# Side-chain chemistry at a binding site on the ATP synthase epsilon chain

The site on the ATP synthase epsilon chain from an unclassified *Leptospira* posed a problem of mixed chemistry. Its strands displayed leucine, isoleucine and phenylalanine, while acidic and basic side chains lay close by. A binder had to cover the nonpolar surface and accommodate the charges around it.

The target sequence, possibly a single domain, was: MSEATNVKTLKLSILSPERNLFTGEASSVIVPGEVGSFGIYPNHAPLIASMDVGIIQIRLLDGETIKMVVDGGFVEVKNGYVNILADSADTIDTIDAKVVEAKLAEISKEPASSHKVKEIKKAKTRILLKQN

The starting binder, a 73-residue miniprotein, was: SSVDIPVSPSEQKEAVVEAIESIGKTILERLKKAVAAGEDGKKKVKKLIKLLKKFIKMSERDLKIADKRVAKQ

Computed backbone of the complex, before any changes:
């Protein structure tokens, strides 16, 4: 039995209360931290941070990427594991652009508030993901 | 591709609880280290307390959501 460990990977888990969004190996992941997006690589030091609304980008071992929107949450890096707990999330397949654009139009009519600002960011981030 | 298949509401709740426990333990370990650093750790202590408060709020919301999904089972 060979324990070949020269290829460095992350063991990545992305969860929301409704879904297991990703479980598997990745070469890196980019997360939307509150002060900006940052990348996590296999030798990353232990970390705990909160996330803002933004896009997670997973780079798979074959070079392919997976993207999803998260509506805040937490990221933990520990012992080669990355655990992400998202408040809610969407992938390209779960986003209906017409529904999101209609929601954005309705939100834009609301009085200014911190709630409105966050809801606009959620909608615009989903539109951005669909365009890319 | 590694996008996972949805698991049962009960299994998803257990995974969420495990993630909450792991993240909470890490915050507490980092807080203990920052407190031990005395004056040099004061800025980190303030940051970690703010992070912990936000974590508690989100964890409560996540558990309520998970509980609702189990109840619909």

All structures and binding changes described here were computational predictions, not experimental observations. Each mutant was made from, and compared with, the best binder so far, termed the template.

## The first helix and the target's strands

For isoleucine 23 to tyrosine, the predicted verdict was strongly unfavorable. In the binder's first helix, Ile23 had rested against target Ile48, Glu76 and Leu85. The mutant had no reliable pose, so crowding by the rigid aromatic ring could only be inferred.

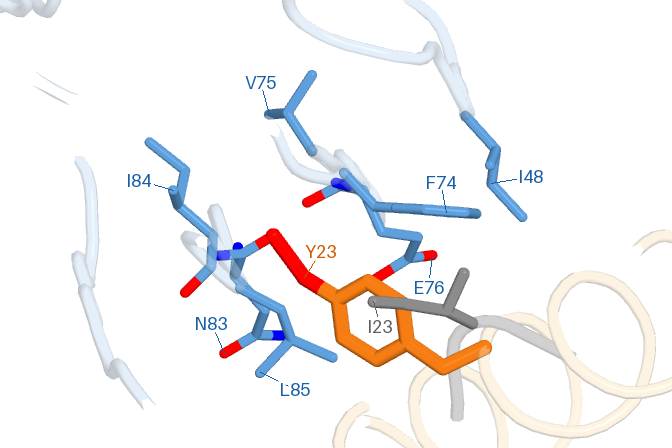
Isoleucine 23 to tyrosine near target Ile48, Glu76 and Leu85, with the old side chain gray, the new one orange and target residues blue. In every panel, a dashed line is a polar contact in that particular model; the text counts only contacts that most of the models share.

Relative to the template, alanine 15 to leucine was predicted to bind better. The alanine had touched only target Leu15, whereas the leucine also reached target Asn20, probably burying more surface. This mutant became the template.

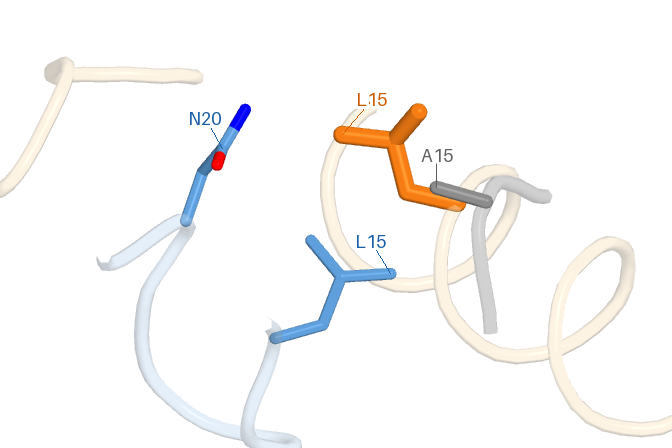
Alanine 15 to leucine, beside target Leu15 and Asn20.

The predicted effect of alanine 19 to glycine on affinity was severely detrimental. One turn further along the helix, binder Ala19 had lain against target Leu85, which glycine scarcely reached. Losing the methyl group probably left a gap, and glycine also tends to destabilize helices.

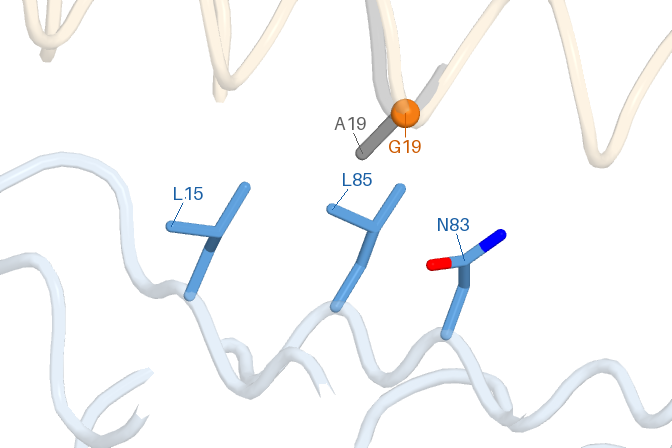
Alanine 19 to glycine, beside target Leu15, Asn83 and Leu85.

Alanine 19 to methionine received a favorable prediction. The longer side chain kept the contact with target Leu85 and extended to Ser13, Leu15, Asn83 and Ile84. Together with the glycine result, this suggested a space that rewarded nonpolar filling. The mutation was carried forward.

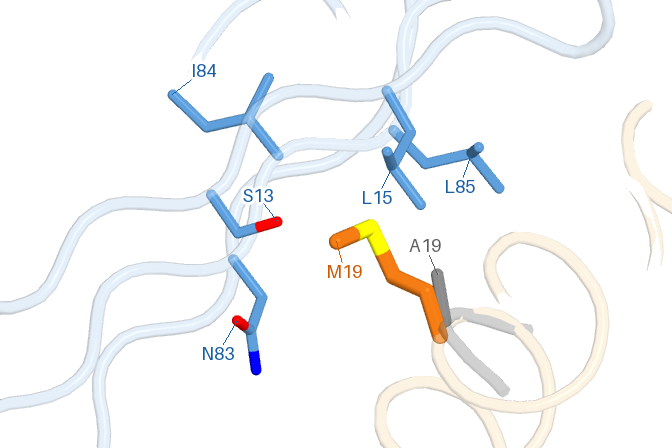
Alanine 19 to methionine, among target Ser13, Leu15, Asn83, Ile84 and Leu85.

## The N-terminal loop and the target's Pro17 turn

Glutamine 12 to leucine was predicted to bind far worse than the template. Early in the first helix, binder Gln12 had formed hydrogen bonds with the backbone of target Ser16, Arg19 and Asn20. A leucine side chain could not make these bonds, which may have contributed, but the model found no dependable pose.

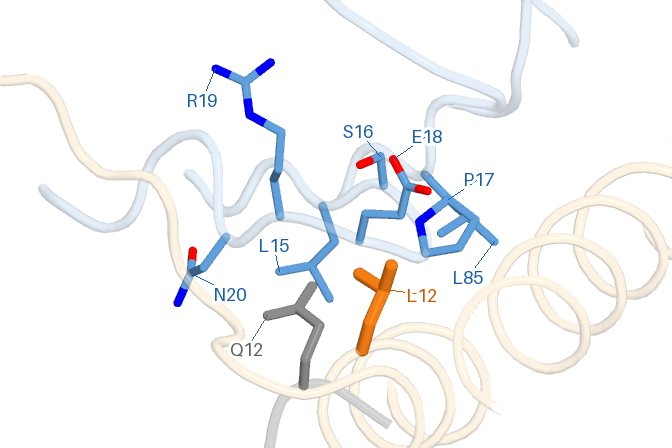
Glutamine 12 to leucine, laid onto the earlier pose beside target Ser16, Arg19 and Asn20.

The joint effect of serine 2 to asparagine, glutamine 12 to leucine and aspartate 62 to serine was computed to be beneficial. Binder Leu12 now lay along target Pro17, Glu18, Arg19 and Asn20, so the glutamine's hydrogen bonds were evidently dispensable in this setting. In the binder's N-terminal loop, Asn2 retained the backbone pairing with target Thr23 and packed against that residue as well as Phe22.

In the second helix, binder Ser62 kept the contact with target Pro17 while removing a negative charge near target Asp87. Relief of that repulsion was a plausible contribution, although no mutant isolated it. All three mutations entered the template.

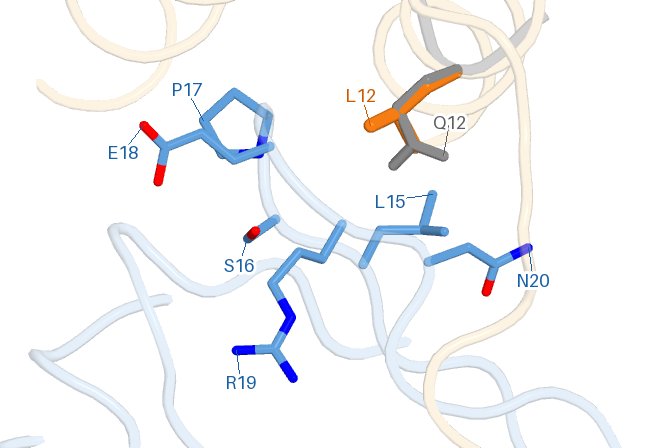
Glutamine 12 to leucine in the triple mutant, beside target Pro17, Glu18, Arg19 and Asn20.

For isoleucine 5 to valine, phenylalanine 55 to methionine and arginine 69 to threonine together, the predicted verdict was unfavorable. Binder Val5 kept its backbone bond to target Asn20 but lost touch with Thr23, while binder Met55 still met target Phe74. Binder Thr69 gave up the arginine's hydrogen bond to the backbone of target Glu18 and only grazed that residue. Either shortening, or the loss of the aromatic ring, could have been responsible.

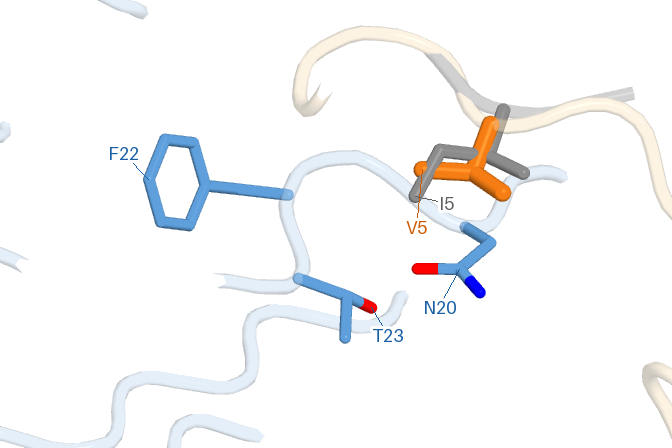
Isoleucine 5 to valine, beside target Asn20, Phe22 and Thr23.

Relative to the template, asparagine 2 to alanine was expected to bind about equally well. Packing against target Phe22 and Thr23 disappeared, but the backbone hydrogen bond to Thr23 survived, suggesting that the side chain contributed little here. The template kept Asn2.

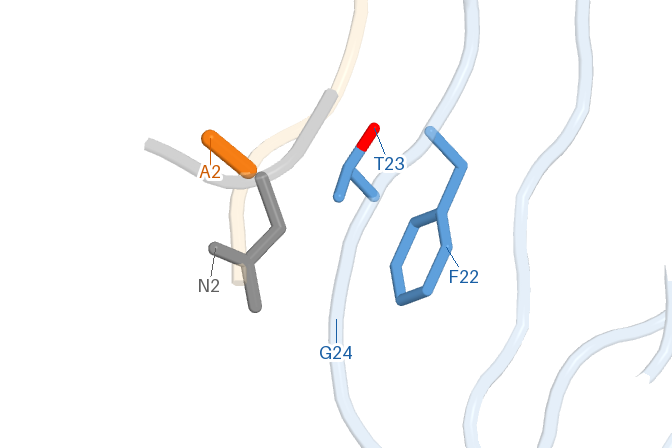
Asparagine 2 to alanine, beside target Phe22, Thr23 and Gly24.

## The helices over target Ile48 and Phe74

No appreciable effect on affinity was expected from isoleucine 23 to methionine. Methionine preserved the contacts with target Ile48, Phe74 and Glu76 and added Asn83, Ile84 and Leu85. Its flexibility may have let it fit where tyrosine had not, but the added contacts brought no clear gain, and isoleucine was retained.

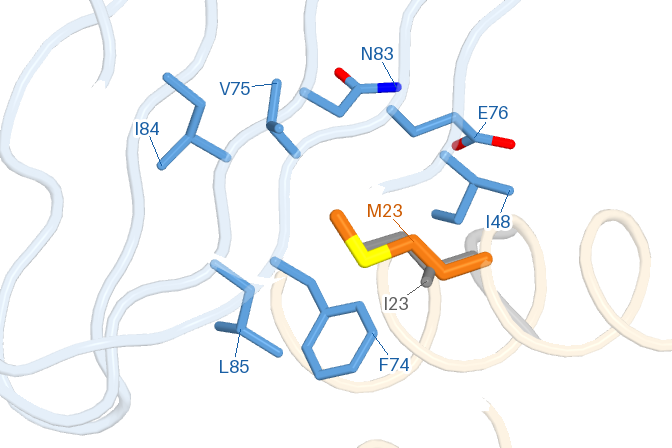
Isoleucine 23 to methionine, among target Ile48, Phe74, Glu76, Asn83, Ile84 and Leu85.

Combining isoleucine 5 to tyrosine, isoleucine 23 to tryptophan and isoleucine 65 to tyrosine drew a strongly unfavorable prediction. These binder isoleucines had respectively covered target Asn20 and Thr23, the Ile48 patch, and Pro17 and Glu18. No trustworthy pose emerged. Crowding at position 23 would agree with the earlier tyrosine result, but the three mutations could not be separated.

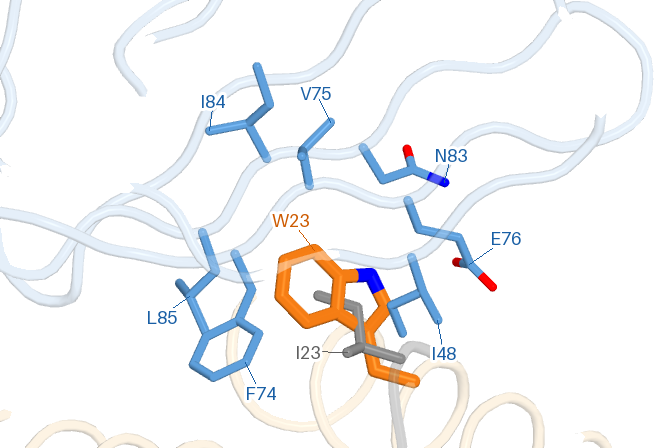
Isoleucine 23 to tryptophan, near target Ile48, Phe74, Glu76 and Leu85.

Methionine 58 to alanine was predicted to bind much like the template. From the second helix, binder Met58 had spanned target Gly73, Phe74, Leu85, Ala86 and Asp87, whereas alanine merely brushed Phe74 and Asp87. The contacts did not explain this tolerance, and methionine was kept.

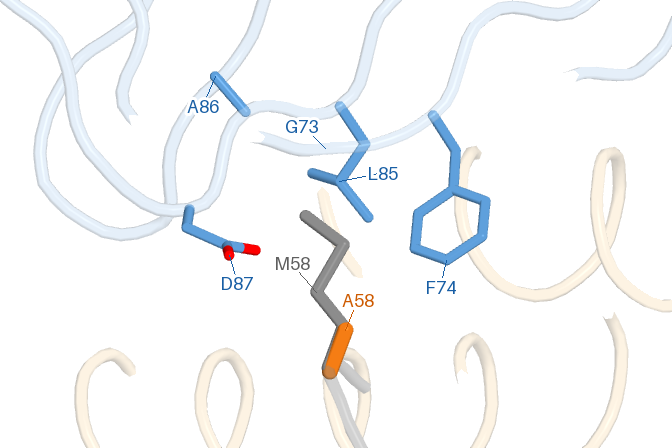
Methionine 58 to alanine, beside target Gly73, Phe74, Leu85, Ala86 and Asp87.

Isoleucine 27 to methionine had essentially no computed effect on affinity. This first-helix position still covered target Ile48 and now reached Phe74, but binder Ile23 lost its own contact with that ring. Packing may simply have been redistributed, and the template was unchanged.

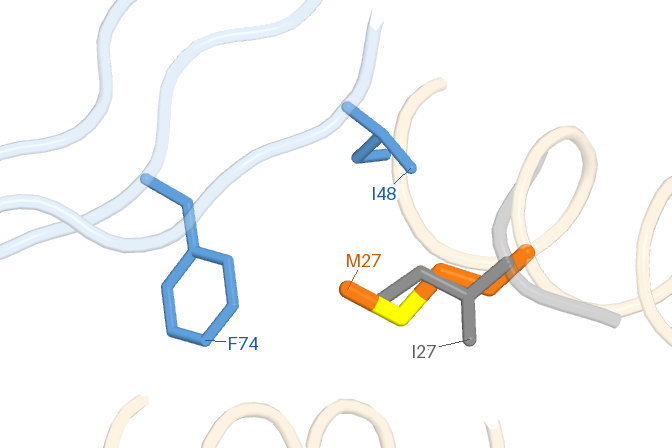
Isoleucine 27 to methionine, beside target Ile48 and Phe74.

For isoleucine 27 to glycine, the modelled verdict was strongly unfavorable. The mutation removed a side chain that had covered target Ile48, and the binder could no longer be placed with confidence. Lost nonpolar packing and a less stable helix were both possible causes.

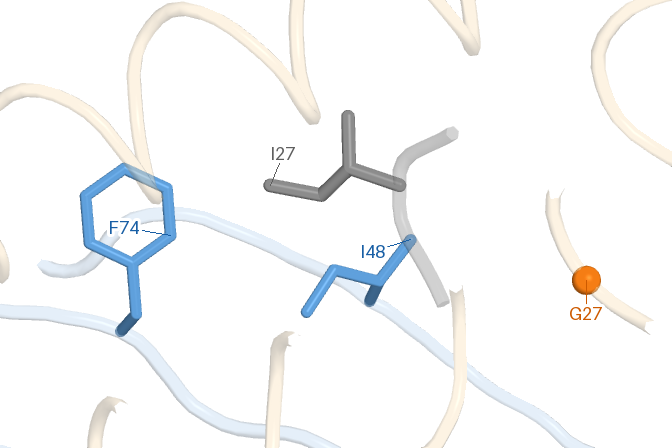
Isoleucine 27 to glycine, laid onto the earlier pose beside target Ile48 and Phe74.

## The surroundings of target Glu76 and Ile48

Relative to the template, serine 22 to aspartate was predicted to bind about the same. Binder Ser22, in the first helix, had hydrogen-bonded to target Glu76 and Lys78. Aspartate formed a salt bridge with Lys78 and a hydrogen bond with target Asn83, but brought a like charge near Glu76. These effects probably offset one another, and serine remained.

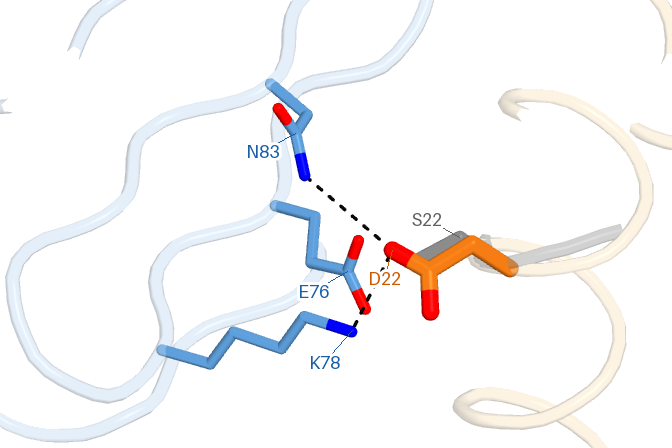
Serine 22 to aspartate, beside target Glu76, Lys78 and Asn83.

Little effect on affinity was expected from isoleucine 27 to valine, which was not adopted. Valine still rested on target Ile48. Alongside the methionine and glycine results, this implied that the position needed some nonpolar bulk but was permissive about its shape.

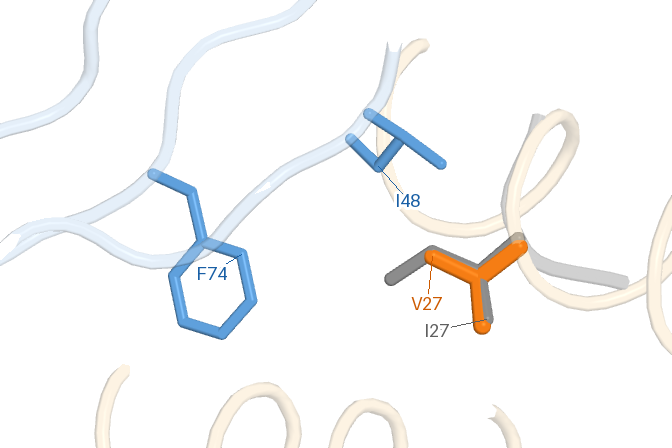
Isoleucine 27 to valine, beside target Ile48 and Phe74.

For valine 3 to isoleucine, isoleucine 5 to threonine and serine 22 to tyrosine together, the predicted verdict was strongly unfavorable. Binder Ile3 still touched target Phe22 and Ile66, while binder Thr5 kept its backbone bond but lost the packing on target Asn20 and Thr23. Binder Tyr22 replaced the serine's hydrogen bonds with packing against target Ile48, Glu76 and Lys78. The pose also shifted, perhaps to accommodate the ring, although no single mutation could be held responsible.

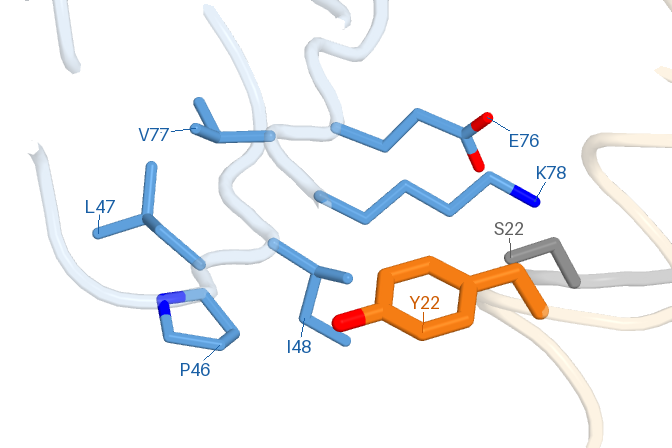
Serine 22 to tyrosine near target Ile48, Glu76 and Lys78, with the old binder laid onto the new pose.

Arginine 30 to glutamate was predicted to bind about as well as the template and was not retained. Binder Arg30, further along the first helix, had hydrogen-bonded to the backbone of target Pro46 and leaned on Ile48. Glutamate lost the bond and made only marginal contact with Ile48, suggesting that these interactions were peripheral.

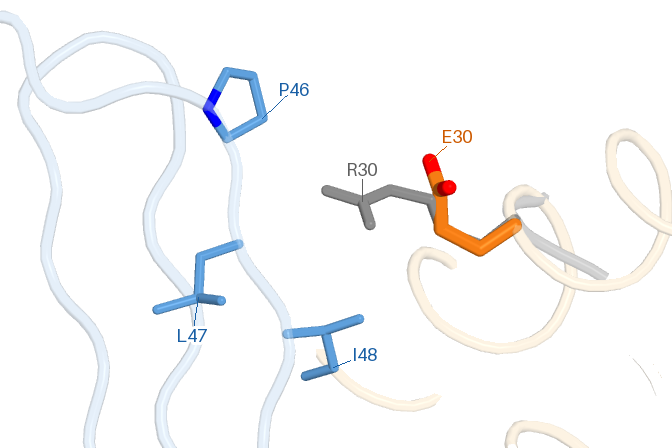
Arginine 30 to glutamate, beside target Pro46, Leu47 and Ile48.

## The interface as a whole

The best design carried Asn2, Leu12, Leu15, Met19 and Ser62. It had a confidently modelled interface and was predicted to bind far better than the starting binder.

Its sequence was: SNVDIPVSPSELKELVVEMIESIGKTILERLKKAVAAGEDGKKKVKKLIKLLKKFIKMSERSLKIADKRVAKQ

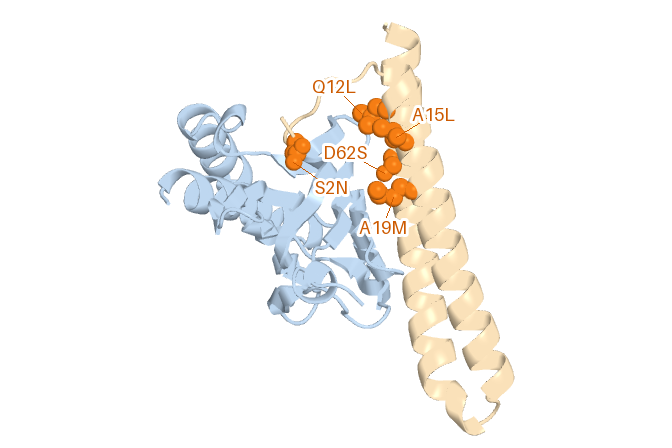
The final complex, with the target pale blue, the binder pale orange and side chains that differ from the start as orange spheres.

The predictions favored a nonpolar face on the binder's first helix, with leucine at 15 against target Leu15 and methionine at 19 reaching Leu85. Over target Ile48, they favored isoleucine or methionine at binder position 23 and isoleucine, valine or methionine at 27. Serine or aspartate suited position 22, opposite target Glu76 and Lys78. Leucine at 12 was favored only in company with Asn2 and Ser62, the latter removing an acid near target Asp87.

The binder's N-terminal loop paired with the target's backbone, and every mutant that altered Ile5 fared worse, though always alongside other mutations. Binder positions 2, 30 and 58 tolerated the replacements tried. The clearest features to avoid, according to the predictions, were glycine at 19 or 27, a large aromatic ring at 23, and leucine at 12 introduced on its own.